Editing an antibody Fv against Malacoplasma cytidine deaminase

The target was cytidine deaminase from Malacoplasma: MNTKLIFDKLMELKENAYVPYSDFYVSAIVKSNGKYYYGVNIENSSYPVTLCAERSAIAAAISSGNRSIDEVYLLTKSNGFGMPCGMCRQFMSDFMKDDDQKIYVFNKFGQYKIYTIGEILKNRFTHEDLINR

The starting Fv was: VH: EVQLVQSGAEVKKPGESLKISCKGSGYDFTNDWIGWVRQMPGKGLEWMGIIFFHNSVTRYSPSFQGQVTISADKSISTAYLQWSSLKASDTAMYYCARRDVWAKPSQYKIYWGQGTLVTVSS VL: QSVLTQPPSVSGAPGQRVTISCTGSSSNMGDRNVVHWYQQLPGTAPKLLIYGDDDRASGVPDRFSGSKSGTSASLAITGLQSEDEADYYCQSTNSSTYTSVFGGGTKLTVL

Backbone model:
Amino acid sequence: MNTKLIFDKLMELKENAYVPYSDFYVSAIVKSNGKYYYGVNIENSSYPVTLCAERSAIAAAISSGNRSIDEVYLLTKSNGFGMPCGMCRQFMSDFMKDDDQKIYVFNKFGQYKIYTIGEILKNRFTHEDLINR
Amino acid sequence: EVQLVQSGAEVKKPGESLKISCKGSGYDFTNDWIGWVRQMPGKGLEWMGIIFFHNSVTRYSPSFQGQVTISADKSISTAYLQWSSLKASDTAMYYCARRDVWAKPSQYKIYWGQGTLVTVSS
Amino acid sequence: QSVLTQPPSVSGAPGQRVTISCTGSSSNMGDRNVVHWYQQLPGTAPKLLIYGDDDRASGVPDRFSGSKSGTSASLAITGLQSEDEADYYCQSTNSSTYTSVFGGGTKLTVL
């Protein structure tokens, strides 16, 4: 799929986001082994239980028998280029082993910026950071 | 038709207790939430807090934490706002409001109650 | 308390365009906050105009529009009509805690 088709799909998917508490939708597409998998965020009244769109899409890919993610495509409600949260960045890093793998971040107008997983992980928490203080 | 119907106006004295209600009808509220908003005479809107019917979890604005109690009875689709001891400064219009949780992001709707006027005076 | 900043009043002539600003900080108007706009006519409950920064509520004419950039949001009203004379409030909702804060409100006068 080209980026225009991906954006159109992301805009369609966002209508399925379960965001009754904030109205802050996110939709995601991940590419794995030549196939595309979809996710939306799913809010819970207890925020820590909320499932982000990126993790939802990766779960679909893994549940289909895949073990790696090649590319990630994101759309958020933000007018700018909304970045994945730290928890989602960390989650993605286990499945995106090449630091040059791309993450496309779309705004609602179909404009996008390309980041690499290596770039966004600069600010990630590690298990060792929490333990060693 | 979806409606939020609030209890009638109240005239109270300082130190008295009060519990006002917001009852939902025409919609399934069992997995929903109700927010409360204060408007003092001639002033703007102030967000007070919300309650989720499913588990009675509440979130309060810092300005209202410990000042009021928000509660619900999901068996009758009713949320409550309660004071143990009213002050003259509690004189205001109180609104309840909720989102339609079945609406898609592109179909966002807010339903408002008609308001409950609370007057606290000697 | 933490209140979003709106101008106390704005005015415009019939047919003109006005904007109402709503400004906060990264903590109450950041990238993870969603902004809604309400119209309140005298003696009535507020009415939703704009939700999710820039989406119009059902039945709201397209001369009302919203935008958000950085820690600031804006409501624009074009083709002003006498019935637009009201109080207008922004509300910012935190998508992580579901807590909200209103702006101080803006009185719109149509000249």

Every structure here was predicted, and every verdict on binding was computed from those models, not measured.

The first step, L:Arg32Leu in CDR-L1, left predicted affinity essentially unchanged. (Numbering is sequential along each chain; H: and L: mark the heavy and light chains, and target residues have no prefix.) The arginine had rested against Phe24, whereas leucine found no lasting partner, and L:Ser95 also left that ring. These contacts seemed dispensable, or were offset by a new hydrogen bond from H:Trp33 to the Pro20 backbone. The starting Fv remained the working design.

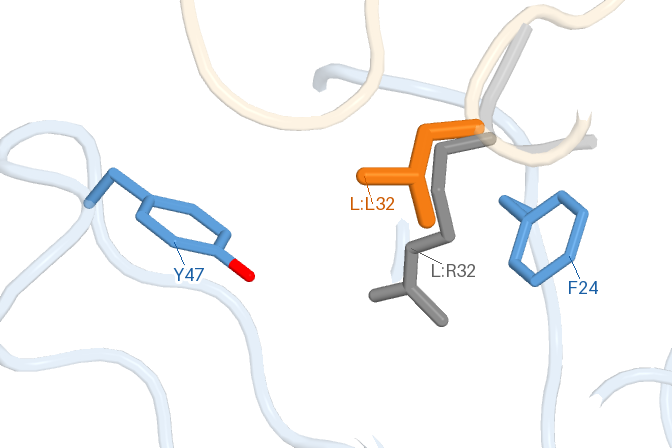
L:Arg32Leu beside Phe24 and Tyr47, with the old side chain gray, the new one orange and target residues blue. These views use one predicted model apiece and draw its polar contacts as dashes; the text follows the consensus of the predictions, so the two can differ.

H:Arg99Phe, in CDR-H3, was heavily disfavored by the calculation and dropped. The arginine had formed a salt bridge with Asp23, lain against Pro20 and hydrogen-bonded to the backbone of Val19 and Pro20. The variant could not be placed reliably on the target, probably because a phenyl ring offers neither a charge for the carboxylate nor donors for the carbonyls.

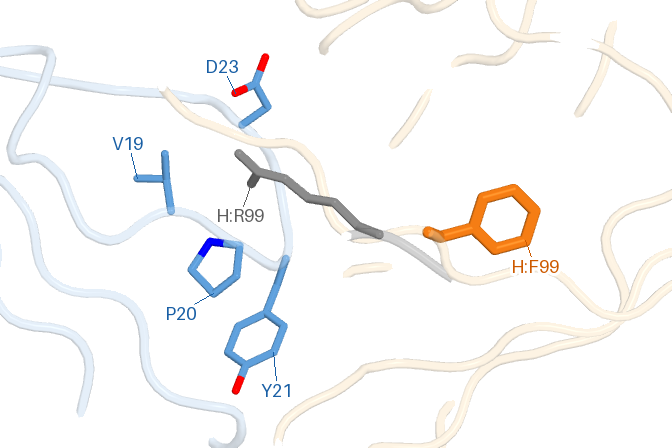
H:Arg99Phe laid onto the earlier pose, with Val19, Pro20, Tyr21 and Asp23.

Further along that loop, H:Lys104Arg made no appreciable difference and was not kept. Lysine had only grazed Glu15, and arginine merely brushed Glu15 and Asn16, so neither cation was well engaged. L:Tyr98 lost its hydrogen bond to Thr50 without evident cost.

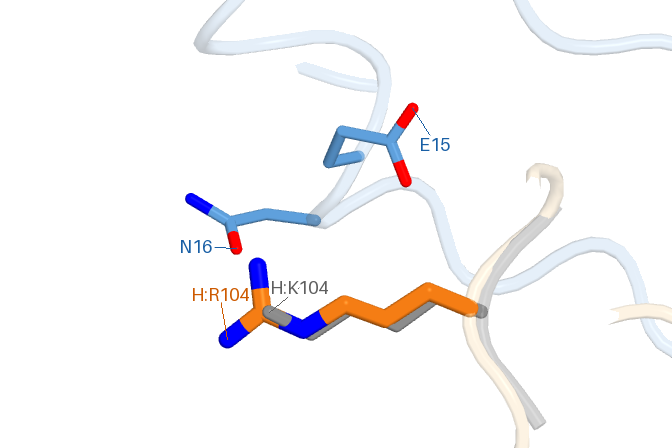
H:Lys104Arg near Glu15 and Asn16.

H:Phe52Asn/H:Val101Ile/L:Tyr98Leu gave a poorer predicted binder and was set aside. H:Phe52 in CDR-H2 had contacted Tyr21 and Ser45, and H:Val101 in CDR-H3 had sat on Pro20. L:Tyr98 in CDR-L3 had spanned Tyr21, Ser22 and Glu43 through Ser45, hydrogen-bonding to Thr50 and the Asn44 backbone. Removing two aromatic rings around Tyr21 was a plausible cause, but the variant had no trustworthy pose and no single edit could be blamed.

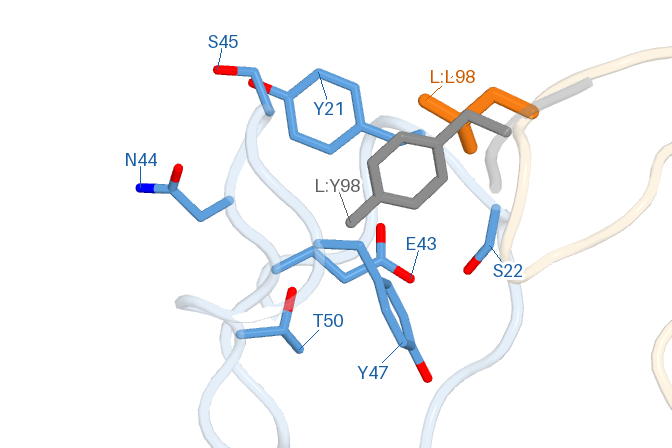
L:Tyr98Leu among Tyr21, Ser22, Asn44, Ser45 and Thr50.

With H:Pro105Gln in CDR-H3, the modelled interaction got stronger. Proline had simply leaned on Glu15. Glutamine kept that contact, reached Tyr25 and formed a main-chain hydrogen bond with the Glu15 backbone. Unlike proline, it has a backbone NH and a flexible side chain, which may have let the loop settle more closely. The pose shifted too: L:Asp54 gained a backbone hydrogen bond with Lys108, while some packing on Tyr21, Phe24 and Ser45 disappeared. This became the working design.

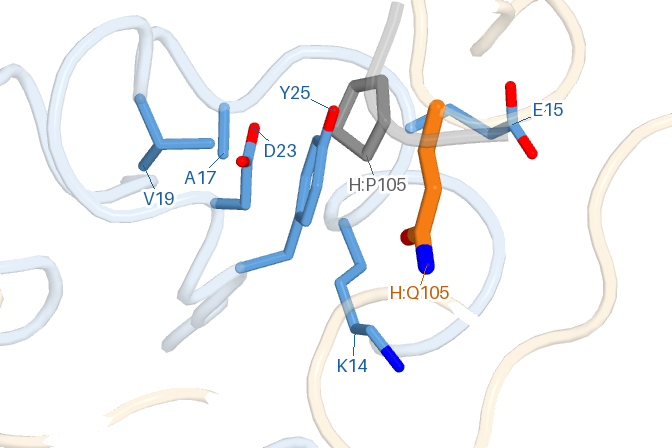
H:Pro105Gln with Lys14, Glu15, Asp23 and Tyr25.

Predicted affinity decreased sharply with H:Val101Glu/L:Arg32Tyr/L:Asp53Tyr, which was discarded. Beforehand, H:Val101 had covered Pro20, L:Arg32 had hydrogen-bonded to Tyr47, and L:Asp53 in CDR-L2 had skimmed Lys77. No dependable pose emerged afterwards. A carboxylate against the nonpolar proline ring could have been costly, though either bulky tyrosine might also have contributed.

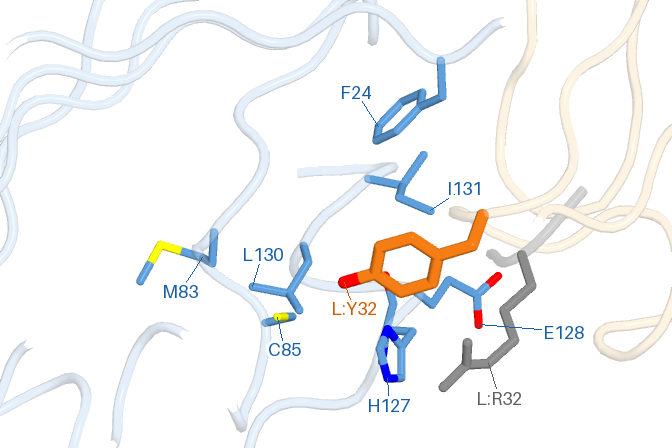
L:Arg32Tyr superimposed on the earlier pose, near Phe24, Met83, Cys85 and His127.

H:Asn55Phe, in CDR-H2, was inferior by the score and went no further. The asparagine had hydrogen-bonded to Tyr21 and Ser45; phenylalanine could do neither and hardly reached Ser45. L:Asp54 also lost its backbone bond with Lys108, and extra packing by L:Tyr98 did not make up the difference. A small polar group apparently suited these hydroxyl-bearing neighbors better.

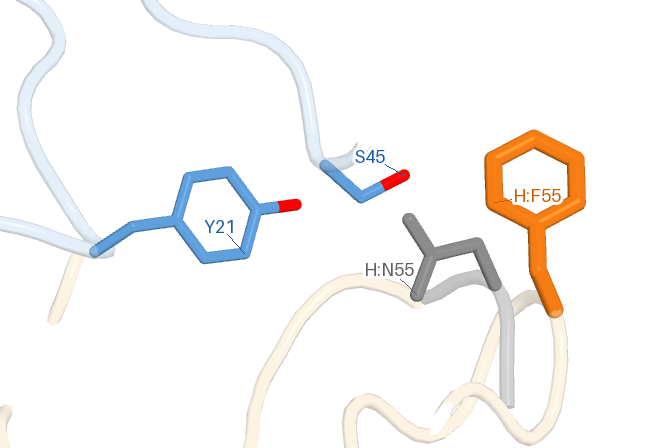
H:Asn55Phe beside Tyr21 and Ser45.

The calculation was indifferent to H:Phe52His, so phenylalanine stayed. Its ring had lain against Pro20 and Tyr21, while histidine held no consistent contact. H:Trp33 picked up packing on Tyr21 and L:Val34 on Asp23, which may have compensated.

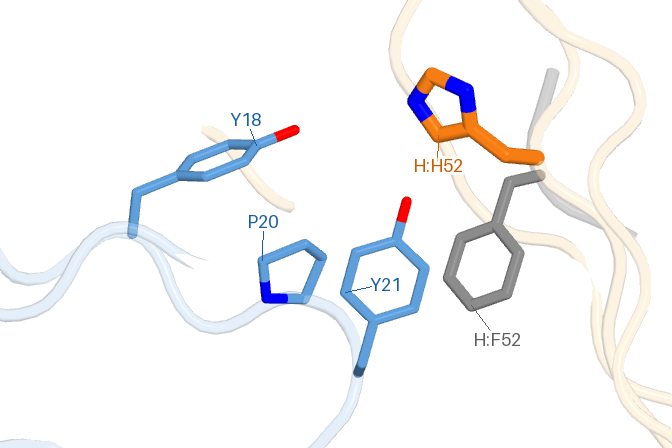
H:Phe52His with Tyr18, Pro20 and Tyr21.

H:Val101Ile, now on its own, scored level with the working design and was not adopted. Both branched side chains sat on Pro20, and a new contact between L:Tyr51 and Tyr25 brought no clear benefit. This suggested that isoleucine had not been the main problem in the earlier triple edit, although the background had since changed.

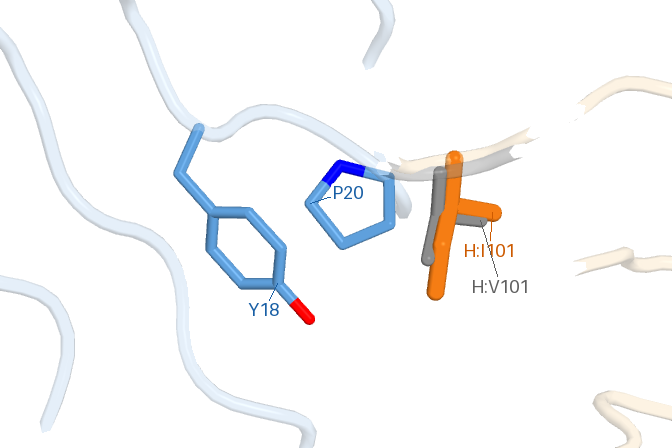
H:Val101Ile next to Tyr18 and Pro20.

In CDR-L3, L:Thr93Pro increased predicted affinity and was carried forward. Threonine had made only glancing contact with Tyr21, whereas proline nestled against Ser22. H:Val101 extended to Tyr18 and L:Val34 to Asp23, although H:Phe52 slipped from Tyr21 and L:Asp54 lost its backbone bond with Lys108. Proline may have helped both by supplying a compact packing surface and by restraining the loop.

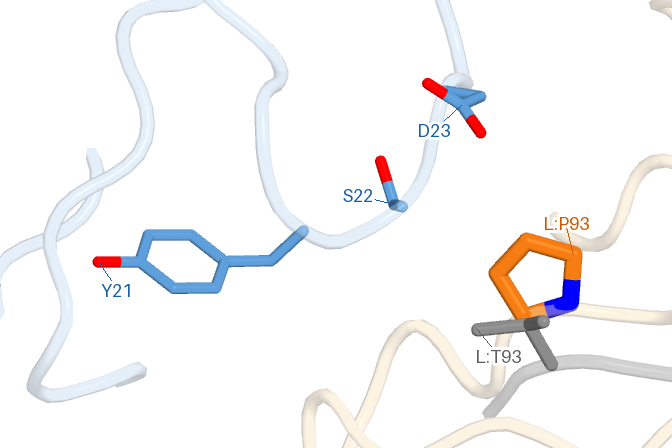
L:Thr93Pro alongside Tyr21, Ser22 and Asp23.

The modelled interaction held steady with H:Arg99Lys, and arginine was retained. Lysine preserved the salt bridge to Asp23 and exchanged a hydrogen bond to Tyr25 for one to the Pro20 backbone. Taken with the phenylalanine result, this step implied that a positively charged donor mattered more than the guanidinium group itself.

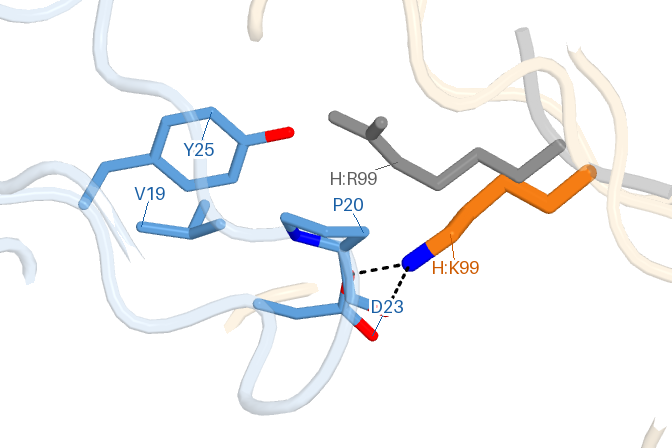
H:Arg99Lys with Val19, Pro20, Asp23 and Tyr25.

H:Val101Leu/H:Ala103Lys/H:Lys104Asn, all in CDR-H3, was disfavored by the calculation and left behind. Leucine kept valine's contact with Pro20 but not with Tyr18. The new lysine lost alanine's faint contact with Glu15, while asparagine lay against Glu15 as its predecessor had. Losing Tyr18 was hardly a sufficient explanation, since that contact had also vanished harmlessly in the preceding step, and the cause stayed unclear.

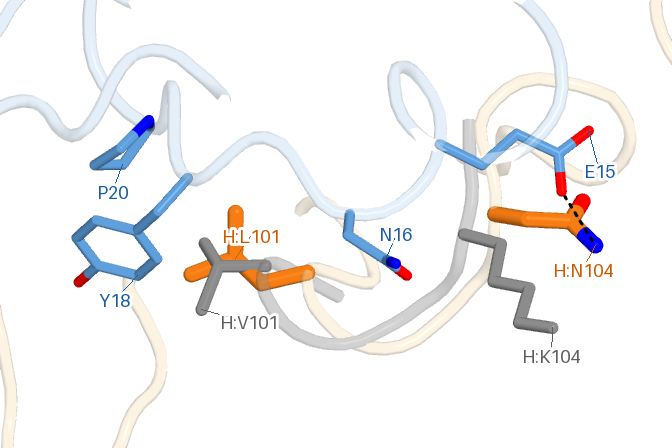
H:Val101Leu/H:Lys104Asn near Glu15, Asn16, Tyr18 and Pro20.

H:Asn55Lys/L:Pro93Gln/L:Tyr98Met produced a far poorer predicted binder and was rejected. Position H:55 was marginal to Ser45 both before and after. Glutamine traded proline's packing on Ser22 for a hydrogen bond to Asp23. Methionine still met Tyr21 but gave up the tyrosine's contacts with Ser45 and Tyr47 and its hydrogen bond to Thr50, and H:Val57 also came away from Ser45. The thinning of this patch was a likely contributor, though the edits were not separated.

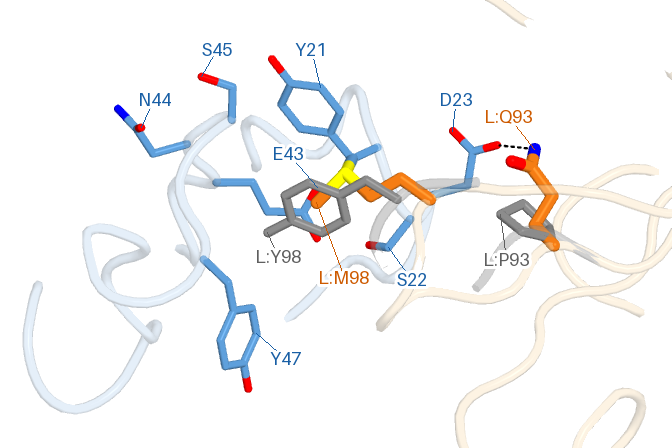
L:Pro93Gln/L:Tyr98Met with Tyr21, Ser22, Asp23, Ser45 and Tyr47.

On the reversion H:Gln105Pro, the modelled interaction got weaker, so glutamine stayed. Proline still touched Glu15, but the backbone hydrogen bonds to that residue and the packing on Tyr25 were gone. This mirrored the forward edit and supported the same interpretation in a different background.

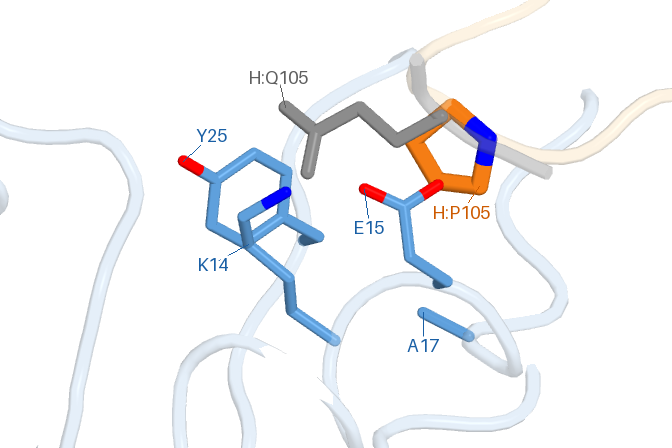
H:Gln105Pro beside Lys14, Glu15, Ala17 and Tyr25.

H:Phe29Leu/H:Phe52Tyr/H:Tyr108Phe was superior by the score and became the working design. Position H:29, in CDR-H1, had no persistent target contact with either residue. H:Tyr52 settled onto Pro20 and Tyr21, where phenylalanine had by then only skirted Tyr18 and Tyr21. In CDR-H3, H:Phe108 gave up a hydrogen bond to Asp23 but stayed against it and added Tyr25. New hydrogen bonds joined H:His54 to Tyr18, H:Asn55 to Tyr21 and H:Arg99 to the Val19 backbone, while H:Gln105 lost its packing and its backbone-to-backbone bond with Glu15. Better seating of the two rings may have helped, but the gain could only be assigned to the set.

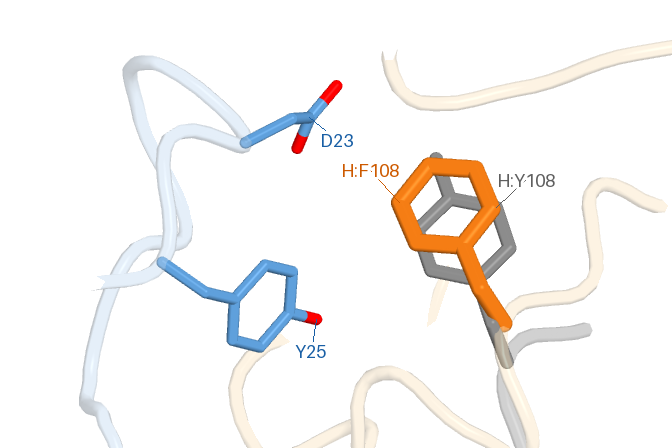
H:Tyr108Phe with Asp23 and Tyr25.

That design was the best overall and a far better predicted binder than the start. It carried H:Phe29Leu/H:Phe52Tyr/H:Pro105Gln/H:Tyr108Phe/L:Thr93Pro, and its sequence was: VH: EVQLVQSGAEVKKPGESLKISCKGSGYDLTNDWIGWVRQMPGKGLEWMGIIYFHNSVTRYSPSFQGQVTISADKSISTAYLQWSSLKASDTAMYYCARRDVWAKQSQFKIYWGQGTLVTVSS VL: QSVLTQPPSVSGAPGQRVTISCTGSSSNMGDRNVVHWYQQLPGTAPKLLIYGDDDRASGVPDRFSGSKSGTSASLAITGLQSEDEADYYCQSPNSSTYTSVFGGGTKLTVL

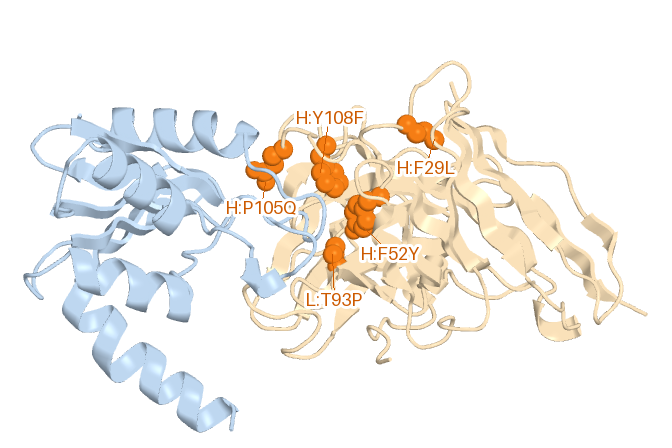
The final complex, with the target pale blue, the binder pale orange and side chains that differ from the start as orange spheres.

The predictions favored a binder that surrounded the target loop from Tyr18 to Tyr25. That meant a cation at H:99 for Asp23, either arginine or lysine, and valine or isoleucine at H:101 over Pro20. Glutamine was preferred to proline at H:105 beside Glu15 and Tyr25, yet proline was preferred to threonine at L:93 against Ser22. Small, polar asparagine suited H:55. Tyrosine at H:52 and phenylalanine at H:108 fitted well, and L:Tyr98 linked Tyr21 to the stretch from Asn44 to Thr50, although support for these three came from combined edits. At the edge, L:Asp31, L:Asp54 and L:Asp55 paired with Lys77 or Lys108, but none was varied.

The clearest things to avoid, by the calculation, were phenylalanine at H:99 or H:55 and proline at H:105. Less certainly, the predictions also argued against an acid at H:101 and against replacing L:Tyr98 with a nonaromatic side chain.